# Mutating a minibinder against a Burkholderiaceae kinase

Target kinase: MHLNPDHYLQTDAGRVFTIERNAAAWEQLYADLSAALLTDRRRIVMVIGVQGAGKSTWTQNQVSTSNDAIYVDSTFATANRRSNVIAIAKAAGVPISAVWLKVELETALRRNRNRPVDEIVPDAAVENVFKIFEPPSLSEGFREVVILGDAFDSIQQISDHRPGC

Starting minibinder: QTVDLTLDNATEDELVAAIMAEVLEYLDEGEPVNVFLTQNGIAQDFFVKFEGDMVTLFSDDGNELGKKPLEELEEIIREYLRSQ

Co-folded model of the target and the binder:
């Protein structure tokens, strides 16, 4: 299962971003995740990275191969933004892990510029998201944090293996 | 440039006033102003960029959500908060 707020923003003319539409997209994502967790008890994987990190490509490959998790895919640049999905996972009693697609700024900028024109963000917005980015950590409530590089190679894996929790 | 606000049970007017007071400090700096907003335990982060006499509001994902004349800054923030 692949959840992304941008999936709710499609129109006949492409993706359209407005204040109201963006808020409704996130509200629908939270509702669809909560509803899915009533019957689907798979672990949640939060796919984290700046625009151009390759999140949708990596996620689509996971869904087409193993499909062993509910994937929630967005920039998720800060702990504050991640907390909304983590709270849903906690309320449902379902474990949540982070996969951070870590890329260099130059790679993110180049890949963003090569996206469909209705999905490209300004360079200044990519730079700002990169500047404010907070590395995901176990202290947020993730069961595991996996860091992947540009070729989706594992850079680091951090797990909570403590018994009695 | 970062504004960090945690406000519980605030009215819309109180939220708008708090955001405006912090954001206007950076009016002339040209770099994005990040508003890390938590209201009643729910994160509603966004950022704004000032360019001449225009302001652009972005999602925390970097998508442009609206662009207004600078004199309408309070209006676009209020529109954002009402939609959340």

All structures and binding outcomes here are computed predictions, not measurements.

## The binder's strands and nearby loops

Step 1. How does p.Phe36Trp/p.Asp45Arg/p.Leu65Tyr compare with the starting binder?

Prediction: It binds far worse, with no reliable pose. Originally, Phe36 rests on target Ile132, Asp45 hydrogen-bonds to target Asn80, and Leu65 lies against target Phe17, Thr18, Ile19 and Asn22. Larger rings or the reversed charge may disrupt these contacts. The start remains the running best.

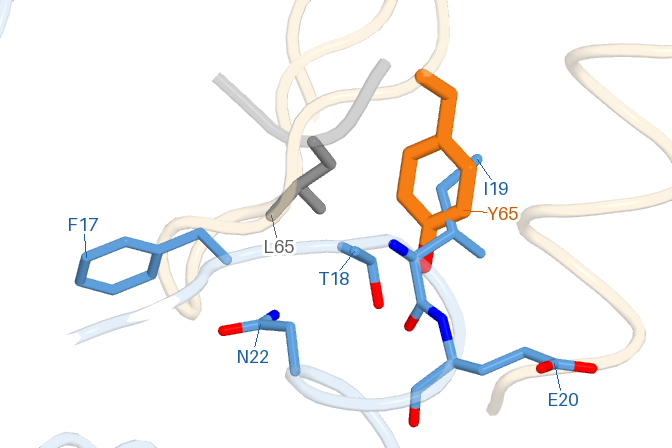
p.Leu65Tyr overlaid on the earlier pose near target Phe17, Ile19 and Asn22, with the old side chain gray, the new orange and target residues blue. In every panel, a dashed line is a polar contact in that particular model; the description keeps to bonds found in a majority of the models.

Step 2. What does p.Ile42Asn/p.Phe47Tyr/p.Glu64Ser do?

Prediction: The variant binds far worse and cannot be placed with confidence. Binder loop residues 42 and 64 only graze the target, while strand residue Phe47 sits against target Ala125 and Asn128. An added hydroxyl there might lack a hydrogen-bond partner.

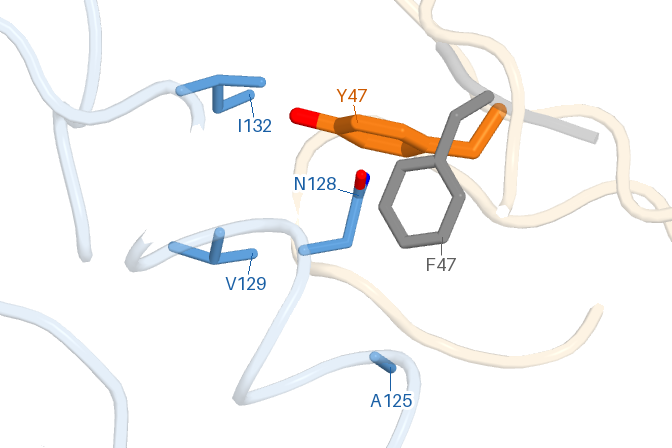
p.Phe47Tyr overlaid on the earlier pose beside target Ala125 and Asn128.

Step 3. What follows from p.Asp60His/p.Leu65Phe/p.Gln84Ile?

Prediction: Binding is far worse, and the pose shifts. In the binder's loop, His60 still touches target Arg81 but lacks aspartate's salt bridge, although Asp45 gains one. Phe65 keeps leucine's neighbors but loses the backbone hydrogen bond to target Ile19. The binder's last residue no longer brushes target Ala23.

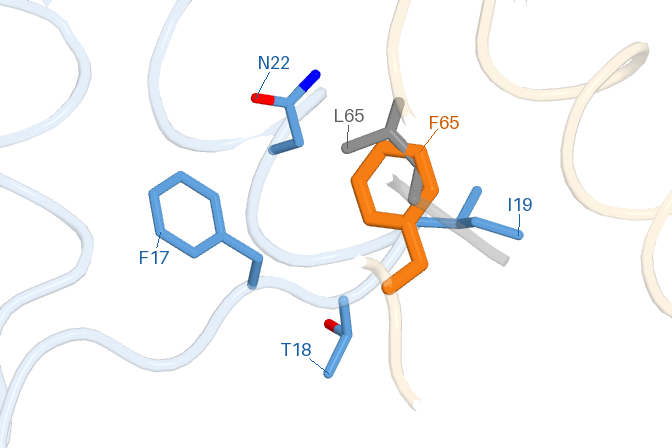
p.Leu65Phe beside target Phe17, Thr18, Ile19 and Asn22.

Step 4. How does p.Glu31Arg/p.Ile42Leu/p.Leu65Glu fare?

Prediction: It too binds far worse, without a dependable pose. The binder's Glu65 would bring charge to a largely nonpolar patch, and its Arg31 would approach the similarly charged target Lys131. Either could hurt. The starting design still stands.

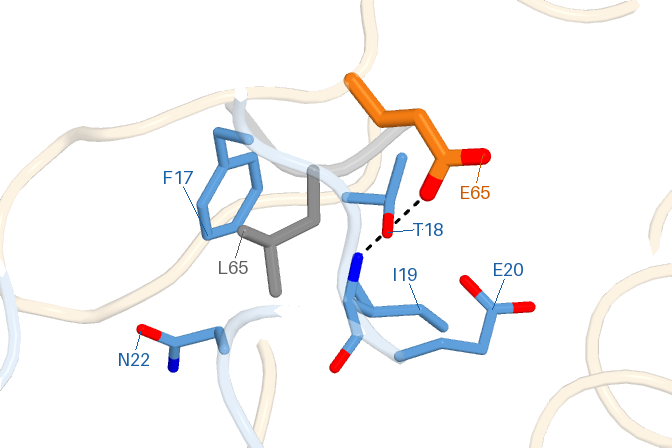
p.Leu65Glu with target Phe17, Ile19, Glu20 and Asn22.

## The binder's loops and second helix

Step 5. What is the effect of p.Ile42Met/p.Asn63His?

Prediction: The design binds better and becomes the running best. Where the binder's Ile42 only grazed target Asn84, the longer, flexible Met42 lies against it and reaches target Tyr30. His63 keeps asparagine's contact with target Phe17 and adds Val121. Both loops cover more surface, which plausibly explains the gain, though neither mutation is tested alone.

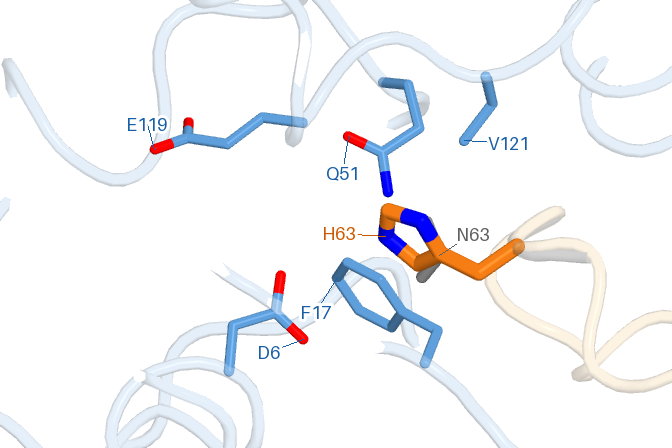
p.Asn63His among target Asp6, Phe17, Glu119 and Val121.

Step 6. How does p.Asp45Ala/p.Glu79Arg compare with the running best?

Prediction: It binds far worse and is dropped. The binder's Ala45 cannot make aspartate's hydrogen bonds to target Thr78 and Asn80. Nearby, Thr38 loses its bond to Asn80 and Met42 loses its packing. On the second helix, Arg79 gains a salt bridge to target Glu20, apparently too little compensation.

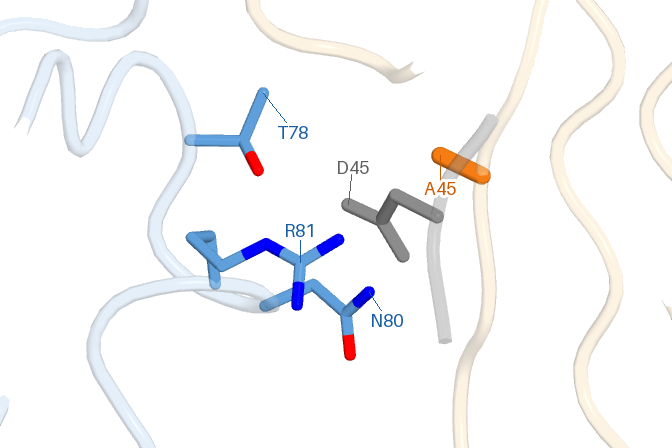
p.Asp45Ala beside target Thr78, Asn80 and Arg81.

Step 7. What happens with p.Gly41Glu/p.Ser59Asp/p.Leu65Gly?

Prediction: Binding is far worse, and no convincing complex forms. Glycine at binder position 65 removes the side chain that covered target Phe17 and Ile19 and may loosen the strand. The two new acids occupy loop positions that scarcely met the target.

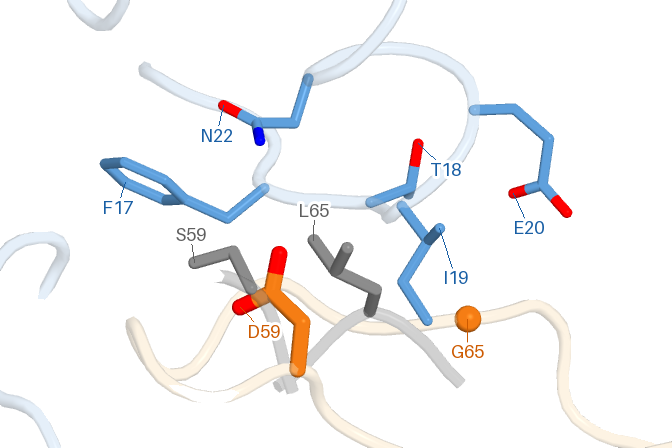
p.Leu65Gly and p.Ser59Asp near target Phe17, Ile19 and Asn22.

Step 8. What about p.Leu65Trp/p.Tyr80Trp?

Prediction: This pair binds far worse, leaving the pose uncertain. The binder's Leu65 and helical Tyr80 both touch target Ile19, so two tryptophans may crowd it.

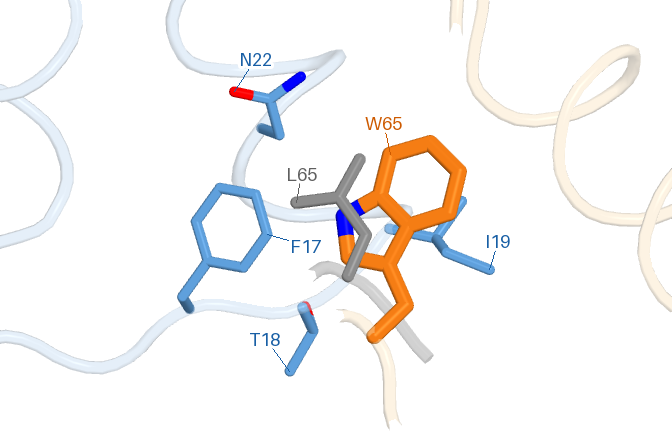
p.Leu65Trp with target Phe17, Thr18, Ile19 and Asn22.

Step 9. Where does p.Ala43Asn/p.Asp45Phe/p.Glu64Ala lead?

Prediction: It binds about equally well, in a shifted pose. Binder residues 43 and 45 give up their hydrogen bonds around target Asn80. Asn43 instead bonds to target Glu134, and Phe45 settles against target Asn128, Val129 and Ile132, while Ala64 stays peripheral. New packing seems to offset lost polar contacts. The step 5 design remains the running best.

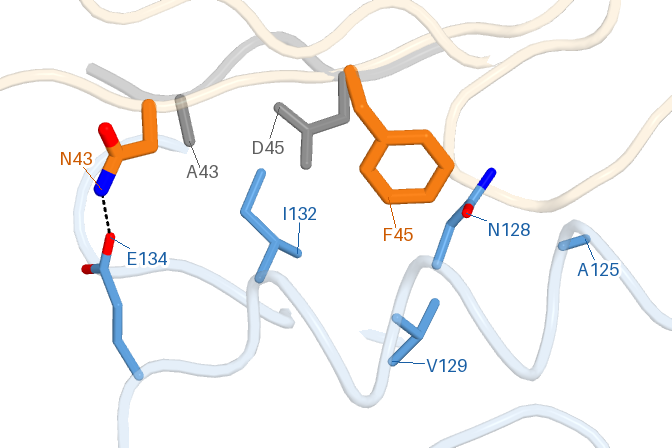
p.Ala43Asn and p.Asp45Phe near target Asn128, Ile132 and Glu134, with the old binder overlaid on the new pose.

Step 10. What comes of p.Asn34His/p.Glu79Met?

Prediction: The variant binds far worse and is set aside. On the binder's second strand, His34 still touches target Ile132 but loses asparagine's hydrogen bond to target Asn128, perhaps because the ring positions its polar atoms differently. Met79, though hydrophobic, makes less contact with target Ile19 than glutamate did.

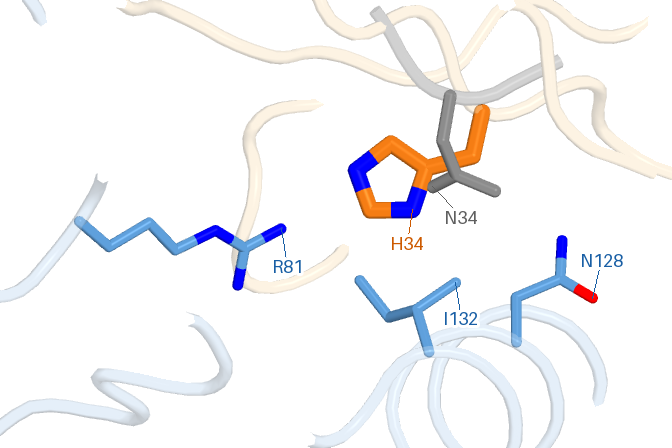
p.Asn34His with target Arg81, Asn128 and Ile132.

## Around target Thr75 and Ile19

Step 11. How does p.Gln1Gly/p.Asp61Asn/p.Ser83Ala perform?

Prediction: It binds better, and all three mutations enter the running best. The binder's Asp61 lay near target Asp6, like charge against like. Neutral Asn61 removes that pairing while keeping the hydrogen bonds to target Gln51, Ser74 and Thr75, a plausible source of the gain. Helix-favoring Ala83 touches target Glu20 as well as Ile19, and Gly1 makes no lasting contact. Elsewhere, the binder's Glu31 gains a salt bridge to target Lys131, while Leu65 loses its backbone bond to Ile19.

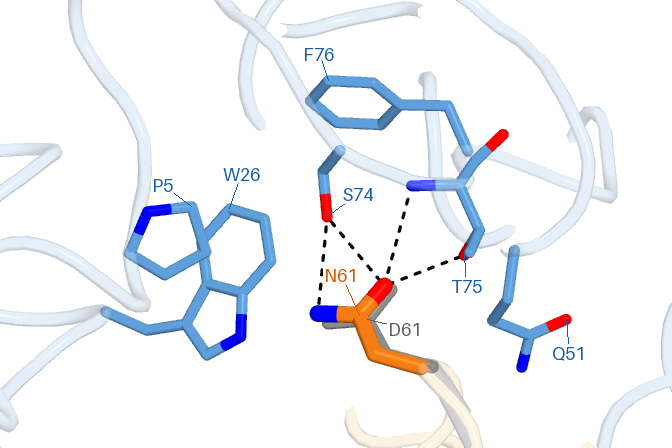
p.Asp61Asn among target Gln51, Ser74 and Thr75.

Step 12. What does p.Met54Glu/p.Gly66Val change?

Prediction: Binding is about the same, so neither mutation is kept. The binder's strand residue Val66 newly reaches target Ile19, but its Ile76 loses contact there, suggesting an even trade. Position 54 stays off the interface.

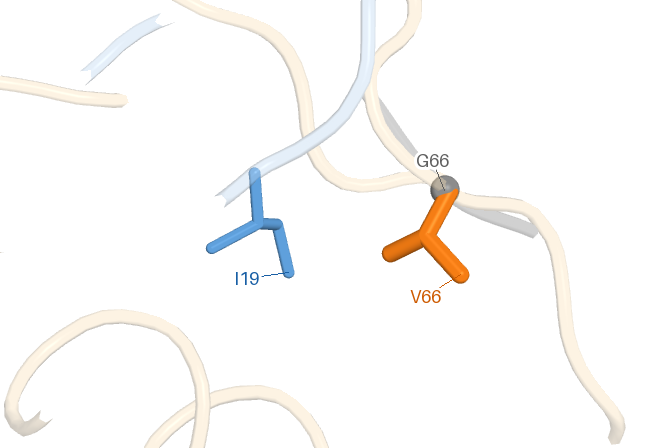
p.Gly66Val beside target Ile19.

Step 13. How does the binder respond to p.Glu25Lys/p.Asp45Ala?

Prediction: It binds worse. Ala45 still touches target Arg81 but forfeits the hydrogen bond to target Asn80. Since binder position 25, on the first helix, makes no lasting contact, the lost bond is the likelier cause, echoing step 6.

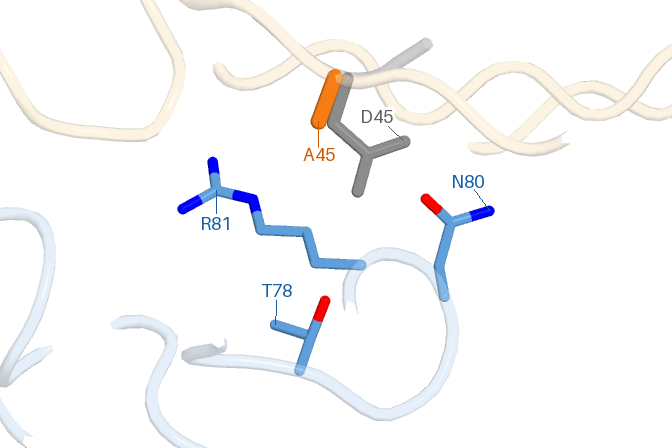
p.Asp45Ala with target Thr78, Asn80 and Arg81.

Step 14. What results from p.Leu27Val/p.Leu57Met/p.Tyr80Phe?

Prediction: The design binds about as well and is not adopted. The binder's Phe80 meets target Ile19 as tyrosine did, so the hydroxyl appears dispensable. Met57 reaches from its strand to touch Ile19 more fully, without evident benefit, and Val27 lies outside the interface.

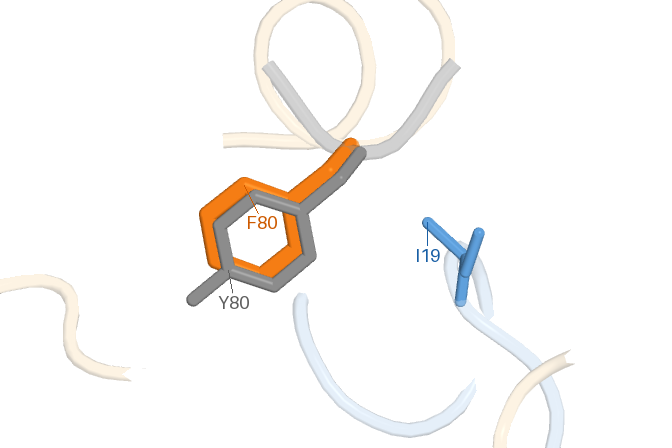
p.Tyr80Phe beside target Ile19.

Step 15. How does p.Gly41Leu/p.Leu57Met/p.Ala83Lys turn out?

Prediction: Binding is worse, although the binder's Lys83 adds a salt bridge to target Glu20 and Met57 again reaches target Ile19. Leu41 only skims target Asn84, as glycine did. Replacing that glycine might strain the loop, but the contacts offer no clear explanation.

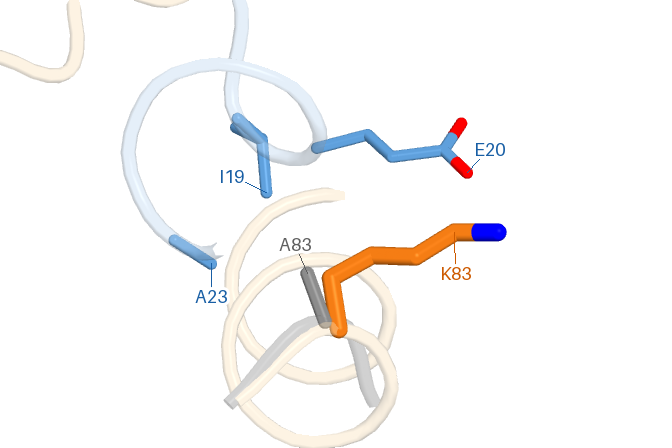
p.Ala83Lys near target Ile19, Glu20 and Ala23.

Step 16. What does p.Asp60Tyr/p.Gly62Val bring?

Prediction: It binds worse. The binder's Tyr60 trades the salt bridge with target Arg81 for packing on target Ile132 and a backbone bond to Thr75, while Val62 meets target Val121 and Ala125. Asp45 takes up the salt bridge but loses its bond to target Asn80. The added bulk may unsettle this polar network.

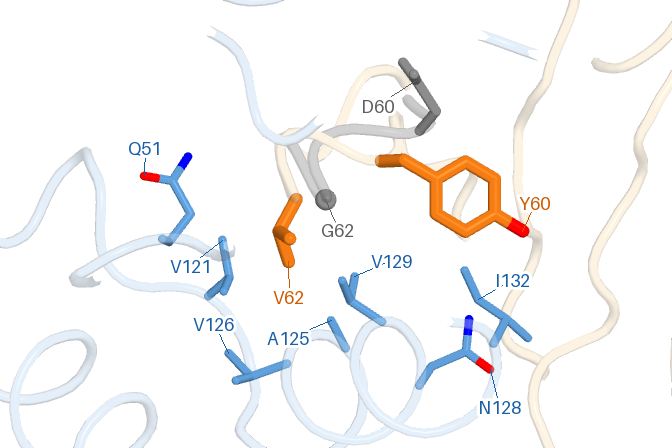
p.Asp60Tyr and p.Gly62Val near target Val121, Ala125 and Ile132.

Step 17. How does p.Ala43Leu/p.Phe58Gln/p.Leu65Met compare?

Prediction: The variant binds far worse, with no trustworthy pose. Leucine may crowd the spot where the binder's Ala43 nestles against target Asn80 and Arg81. Gln58 removes a ring from target Pro122, and Met65 reshapes the side chain facing target Ile19. Their effects cannot be separated.

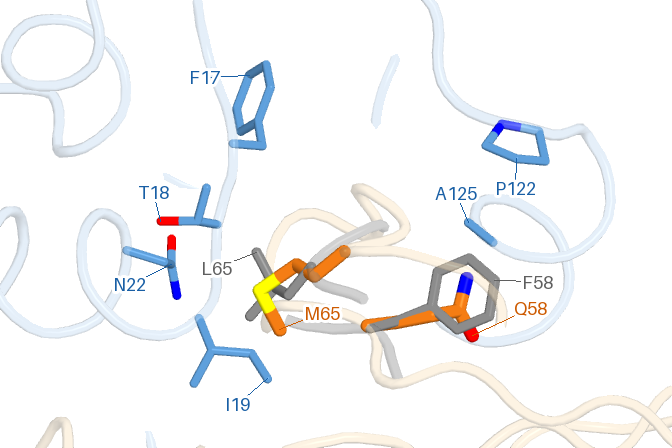
p.Leu65Met and p.Phe58Gln with target Phe17, Ile19, Pro122 and Ala125.

## What this target wants from a binder

The best design is that of step 11, p.Gln1Gly/p.Ile42Met/p.Asp61Asn/p.Asn63His/p.Ser83Ala, which is predicted to bind better than the start.

Final sequence: GTVDLTLDNATEDELVAAIMAEVLEYLDEGEPVNVFLTQNGMAQDFFVKFEGDMVTLFSDNGHELGKKPLEELEEIIREYLRAQ

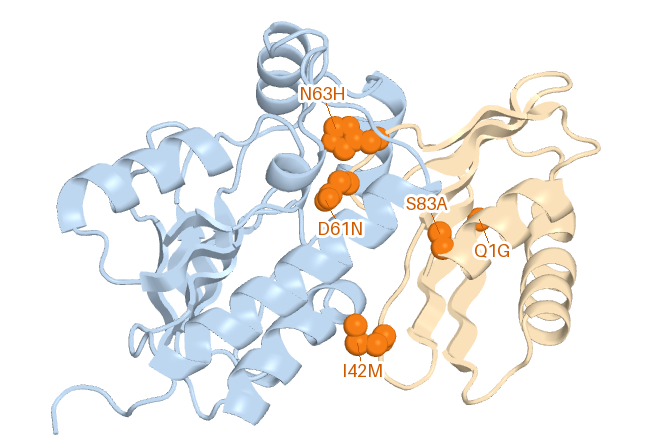
The final complex, with the target pale blue, the binder pale orange and side chains that differ from the start as orange spheres.

The predictions favor surrounding target Ile19 with the binder's Leu65, Ile76, Ala83 and an aromatic residue at 80. Every variant replacing Leu65 is predicted to bind far worse, though each carries other mutations. The binder's Phe36, Phe47 and Phe58 supply further packing against target Ile132, Ala125 and Pro122, respectively.

Polar sites appear to need matched partners: the binder's Asn34 for target Asn128, Thr38 and Asp45 for target Asn80, Asp60 for target Arg81, and neutral Asn61 for target Ser74 and Thr75. In the loops, the models favor Met42 reaching target Tyr30 together with His63 touching target Phe17 and Val121.

The predictions argue against alanine at binder position 45, added bulk or charge at 65, and probably an acid near target Asp6. Extra salt bridges to target Glu20 bring no net gain in the combinations tried.